The starting design was a 91-residue helical minibinder against a dinitrogenase iron-molybdenum cofactor biosynthesis domain-containing protein from Thermofilum pendens. Every structure and outcome described here was predicted by computation, and none was measured in an assay.

Target sequence: MKVLVPAVRVNDSLLLAPSADVCPLYAVYELEKGGFKLVKVVASRGSGSSALREAVESERPDIVIVPEAAEVRELEMLGVGVCRSRELEVEKALRELGGTPP

Starting binder sequence: SKVEEEAKEIWEEVIEKILKVSKKEGLKEVVQVFWSDFVLIVQNPKRAEKYLKEMKRYVEVLKKKNDPEIIEKIYEIVYKALKKVVKKLKQ

The binder lay against the target with its second and third helices. On helix 2, V33, S36, D37 and L40 gathered around target P18. On helix 3, Y58, V61 and L62 covered a nonpolar patch formed by target V10, L15, L16, P18 and L88. Polar contacts flanked this centre: binder N44, R47, Y51 and E54 met the target loop from P67 to E71, while binder K65 reached target N11, S13 and E89. Each variant was built on the best design so far, the current lead, and compared with it.

## Variant 1: Y58H

The predicted call on Y58H was much worse. Binder Y58 had rested against target L15, L16, P18 and L88 and hydrogen-bonded to the L16 backbone. With histidine, no reliable binding arrangement emerged. A smaller, more polar ring probably suited this greasy patch poorly.

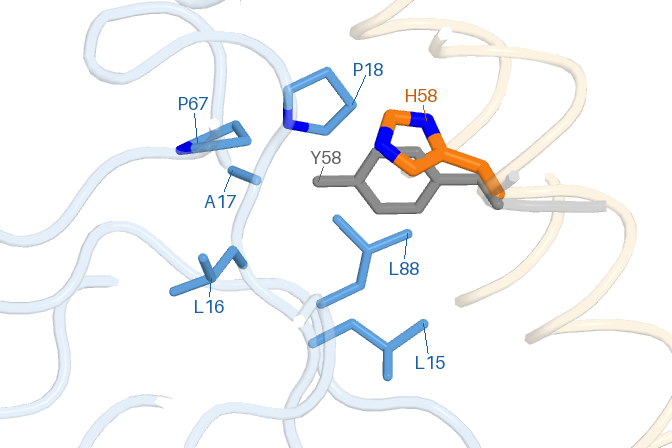
Y58H laid onto the earlier pose by target L15, L16, P18 and L88, with the old side chain gray, the new one orange and target residues blue. In every panel, a dashed line is a polar contact in that particular model; a bond that most other predictions lack is treated as absent in the text.

## Variant 2: N66D

N66D was predicted to reduce binding. The binder's loop asparagine only grazed target V10 and N11, and aspartate grazed N11 alone. Binder L62 gained contact with target L15, but several contacts elsewhere slipped, including the hydrogen bond from binder S36 to the target S19 backbone. The small local change did not explain those losses.

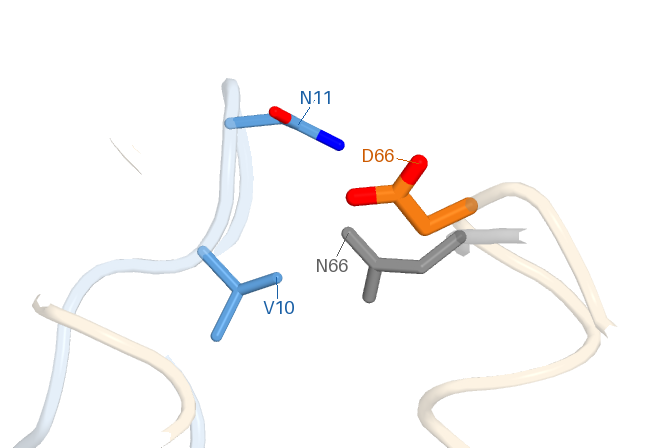
N66D beside target V10 and N11.

## Variant 3: L62M

Modelled binding after L62M was far worse than that of the current lead. Binder L62 had sat against target V10, and the methionine variant could not be placed with confidence. Both residues are nonpolar, so leucine's compact, branched shape may have been what mattered.

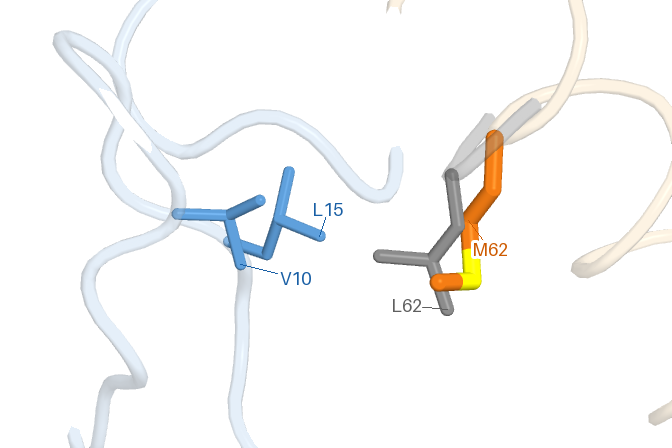
L62M laid onto the earlier pose near target V10 and L15.

## Variant 4: E29L+N44R+V61L

E29L+N44R+V61L produced much looser predicted binding, with no dependable pose. Binder E29 had touched target R9 and V10, N44 had touched target E71, and V61 had touched target L15 and L88. Losing an acid near R9 or crowding the leucines could have hurt, but no swap could be blamed individually.

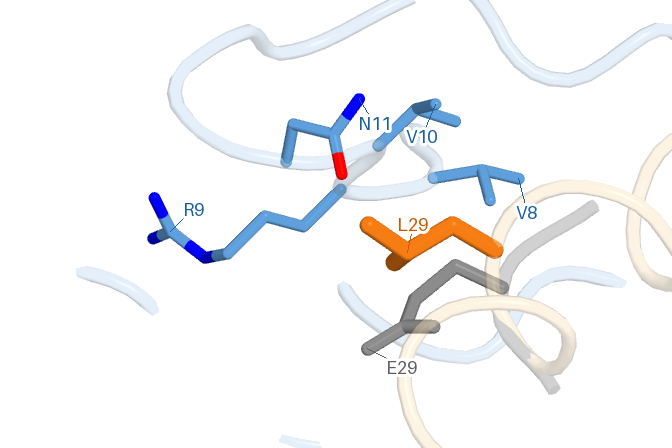
E29L laid onto the earlier pose near target V8, R9, V10 and N11.

## Variant 5: K65E

For K65E, the computed call was worse. Binder K65 had formed a salt bridge with target E89 and a hydrogen bond with target S13. Glutamate lost both, although it touched target V10 and kept the backbone-mediated bond to target N11. Reversing the charge near an acidic partner was the likely cost.

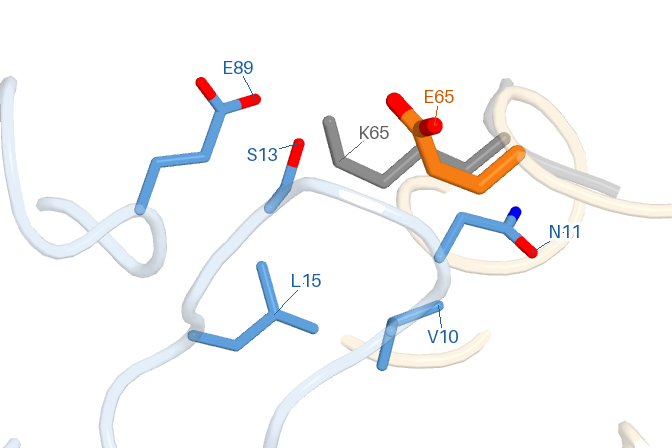
K65E among target V10, N11, S13, L15 and E89.

## Variant 6: E54I

E54I was expected to reduce binding sharply, and its placement was uncertain. Binder E54 had lain against target P67 and A69 and hydrogen-bonded to the A69 backbone. An isoleucine side chain cannot make that bond, which presumably left the loop's backbone without a polar partner there.

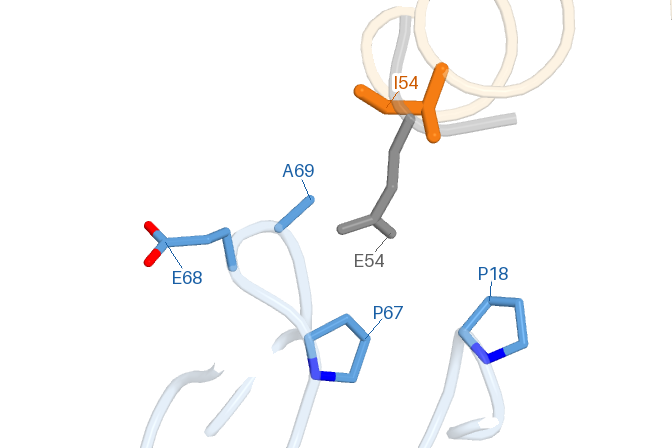
E54I laid onto the earlier pose near target P18, P67, E68 and A69.

## Variant 7: E54L+R57V+Y58W

Predicted binding after E54L+R57V+Y58W fell far below that of the current lead, and no convincing complex formed. The original binder residues had bonded to the target backbone at A69, R86 and L16, respectively. Leucine and valine offered no polar groups, and tryptophan added bulk. Their effects were inseparable, though E54L echoed the loss of polarity in E54I.

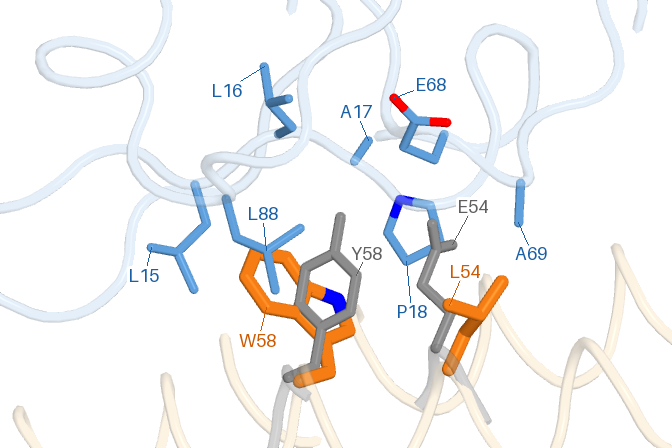
Y58W and E54L laid onto the earlier pose near target L15, L16, P18, A69 and L88.

## Variant 8: V30I+K65A+N66Q

V30I+K65A+N66Q gave far looser modelled binding and no trustworthy pose. Binder V30 and N66 had only brushed the target around V10, whereas K65 had held target S13 and E89. Removing the lysine was a plausible cause, given K65E, but the other swaps could also have contributed.

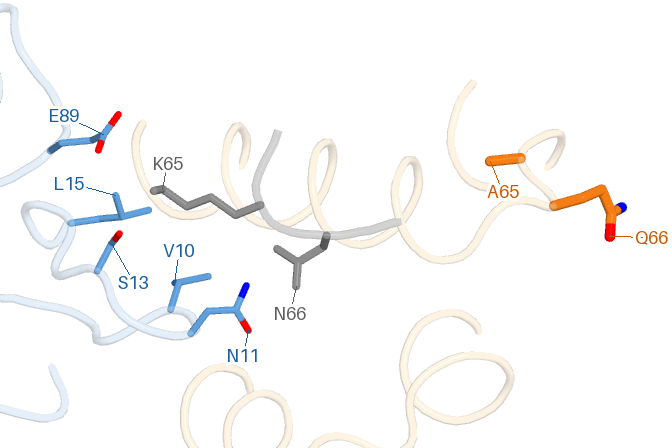
K65A and N66Q laid onto the earlier pose near target V10, N11, S13 and E89.

## Variant 9: Y51H

The predicted call on Y51H was much better, and it became the current lead. Like tyrosine, binder H51 touched target A69 and E71 and hydrogen-bonded to E71, but it also bonded to the A69 backbone. Nearby, binder E54 gained a bond to the target E68 backbone and L40 reached E71, while R47 lost its packing against E71. The shorter polar ring may have let the helix settle more snugly against this loop.

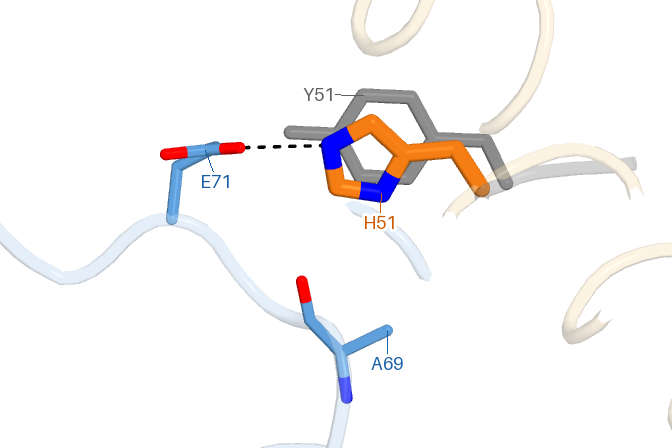
Y51H beside target A69 and E71.

## Variant 10: N44F

N44F was predicted to weaken binding greatly. Binder N44 had touched target E71 from the loop between the interface helices, and with phenylalanine the complex was poorly defined. A large ring may have been hard to accommodate among the neighbours present in this design.

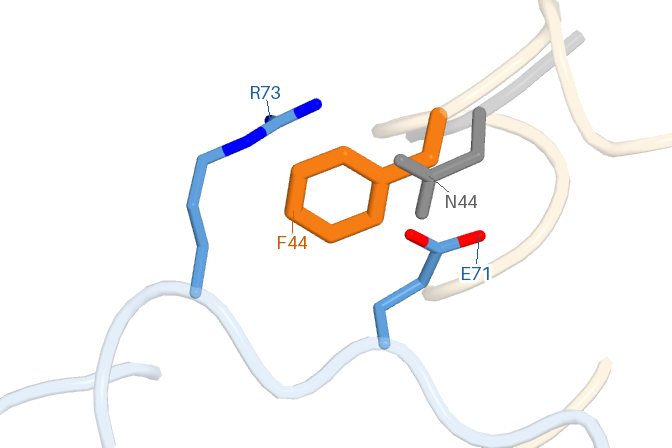
N44F laid onto the earlier pose near target E71 and R73.

## Variant 11: D37A+L40S+N44F

Computed binding after D37A+L40S+N44F was better than that of the current lead, so all three swaps were carried forward. Binder A37 kept the contact with target P18, and F44 lay against target E71. Binder S40 merely skimmed target S19, where leucine had touched P18, S19 and E71. Binder R47 traded its salt bridge with E71 for hydrogen bonds to the target backbone at E68, A69 and A70, and H51 lost its bond to E71.

N44F had fared badly alone, so its setting evidently mattered. Shrinking L40 may have made room for the ring, and D37A removed a charge beside a nonpolar proline, but neither was tested separately.

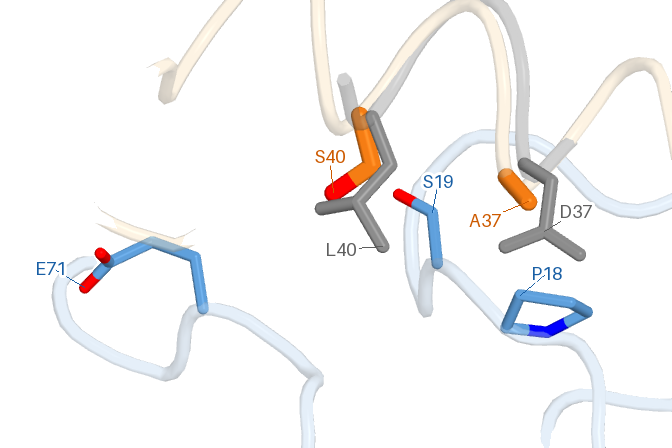
L40S and D37A near target P18, S19 and E71.

## Variant 12: R57E

R57E produced much looser predicted binding, without a credible pose. Binder R57 had hydrogen-bonded to the target R86 backbone and leaned on target L88. Glutamate is shorter and cannot donate that bond, and its charge may have been unwelcome near target E87.

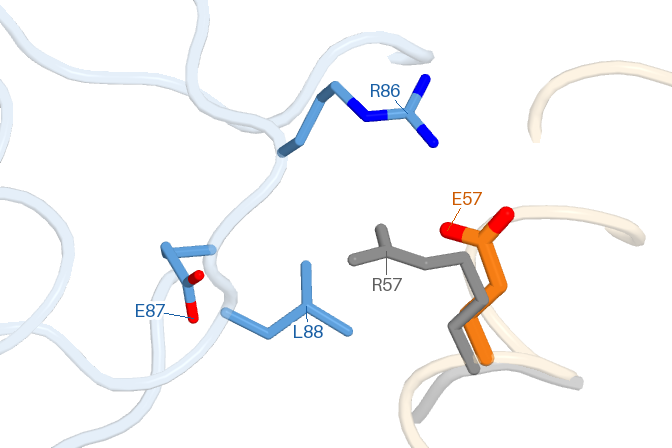
R57E laid onto the earlier pose near target R86, E87 and L88.

## Variant 13: Q32E+V33F+N66F

For Q32E+V33F+N66F, the modelled call was far worse. Binder E32 still touched target P24, F33 kept target P18 but lost V8, and F66 pressed against target V10 and N11. Farther off, binder R47 regained its salt bridge with target E71 but lost its bond to the E68 backbone. The added rings may have shifted the binder, though these contacts did not single out a cause.

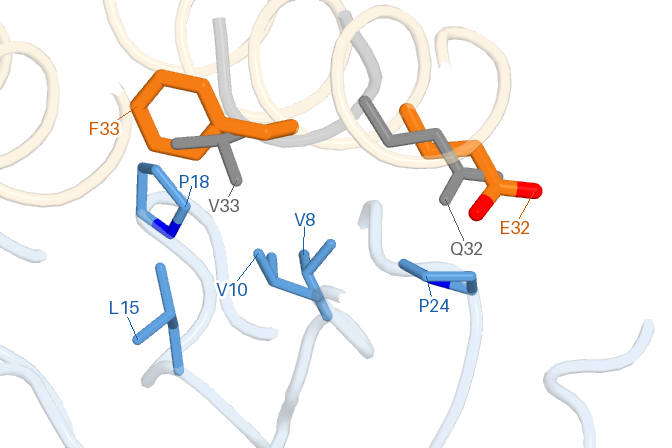
V33F and Q32E near target V8, V10, L15, P18 and P24.

## Variant 14: E29K+A37V+Y58M

E29K+A37V+Y58M was expected to reduce binding severely, and the binder's position was unresolved. E29K put a positive charge near target R9, A37V added bulk beside target P18, and Y58M removed the hydroxyl that had bonded to the target L16 backbone. The variant did not show which mattered most.

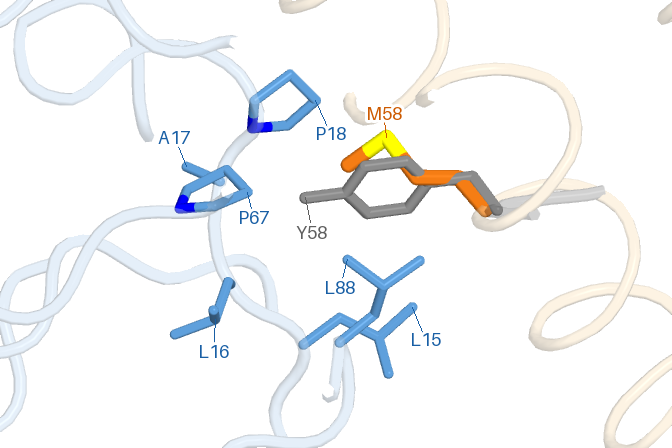
Y58M laid onto the earlier pose near target L15, L16, P18 and L88.

## Variant 15: H51F+E54F+R57M

Predicted binding after H51F+E54F+R57M was far below that of the current lead, with no settled pose. Binder H51 and E54 had bonded to the backbone of the target loop around A69, and R57 to that of target R86. Replacing them all with nonpolar side chains probably stripped away too much of this hydrogen bonding.

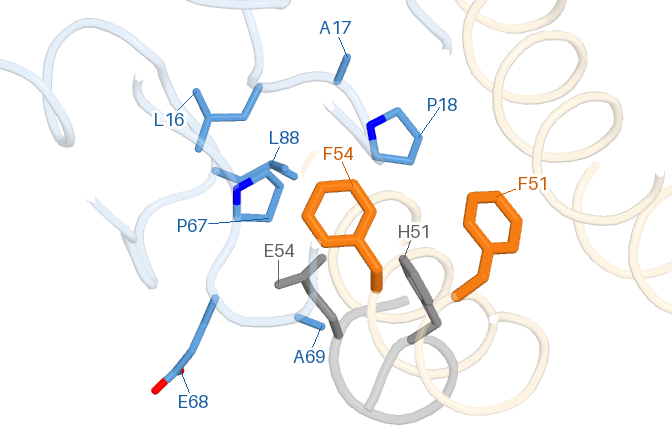
E54F and H51F laid onto the earlier pose near target P18, P67, E68 and A69.

## Variant 16: Q43R

Q43R produced roughly equivalent predicted binding and was not kept. Binder Q43 had scarcely reached target D21, whereas arginine formed a salt bridge with it. Such a pair at the rim of an interface may gain little over contact with water.

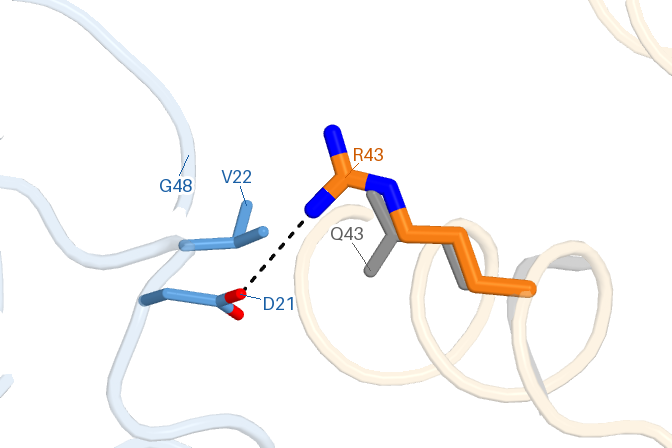
Q43R near target D21, V22 and G48.

## Variant 17: V33I+E54D+Y58M

The computed call on V33I+E54D+Y58M was essentially no difference, and the current lead stayed. Binder I33 added target L15 to its contacts. Binder D54 kept the bonds to the target E68 and A69 backbone, but left P67 and sat close to the like charge of E68. Binder M58 touched target L15 and L88, giving up L16 and P18, while H51 reached P18 and R57 lost its bond to the target R86 backbone. Methionine was therefore tolerable at 58 in this company, perhaps because its neighbours helped cover the patch.

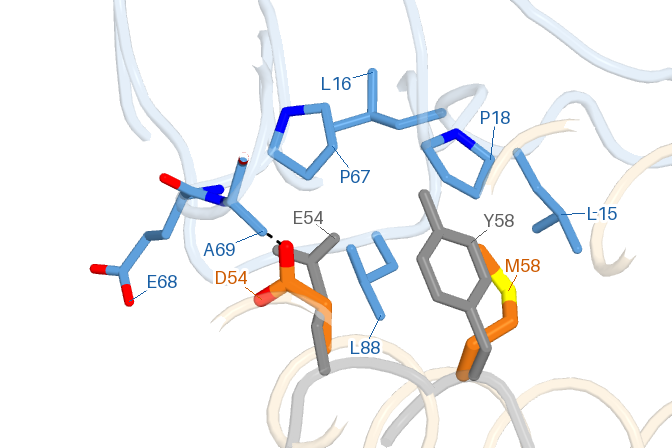
E54D and Y58M near target L15, L16, P18, E68, A69 and L88.

## The final design and what the target wants

The best design was variant 11, carrying D37A+L40S+N44F+Y51H. Its interface was modelled with confidence, and it was predicted to bind far better than the start.

Final binder sequence: SKVEEEAKEIWEEVIEKILKVSKKEGLKEVVQVFWSAFVSIVQFPKRAEKHLKEMKRYVEVLKKKNDPEIIEKIYEIVYKALKKVVKKLKQ

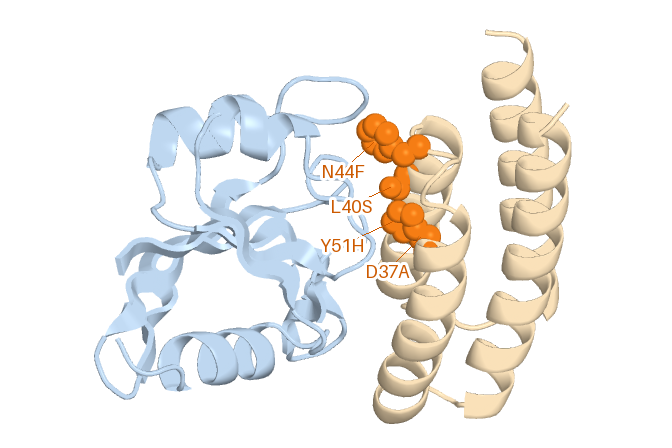
The whole final complex, with the target pale blue, the binder pale orange and side chains that differ from the start as orange spheres.

The predictions favored a closely fitted nonpolar centre over target V8, V10, L15, P18 and L88, supplied by binder V33, Y58, V61 and L62. Position 62 preferred leucine to methionine. Position 58 suited tyrosine, disfavored histidine and accepted methionine in one combination. Designs with larger rings at 33 or 58 fared poorly, though always alongside other swaps.

Around that centre, the predictions favored polar side chains that reach the target's backbone. The E68 to A70 loop was best served by binder R47, histidine at 51 and an acid at 54, and every variant with a nonpolar residue at 54 fell far behind. Binder S36, never varied, bonded to the backbone of target S19 and V22. The basic residues R57 and K65, facing target R86 and E89 respectively, were worth keeping, as was a neutral asparagine at 66.

Phenylalanine at binder position 44 was favored only together with the small A37 and S40. An extra salt bridge to target D21 brought no predicted gain. The changes to avoid were acids at 57, 65 or 66, and nonpolar swaps that abandon the backbone of the target's A69 loop.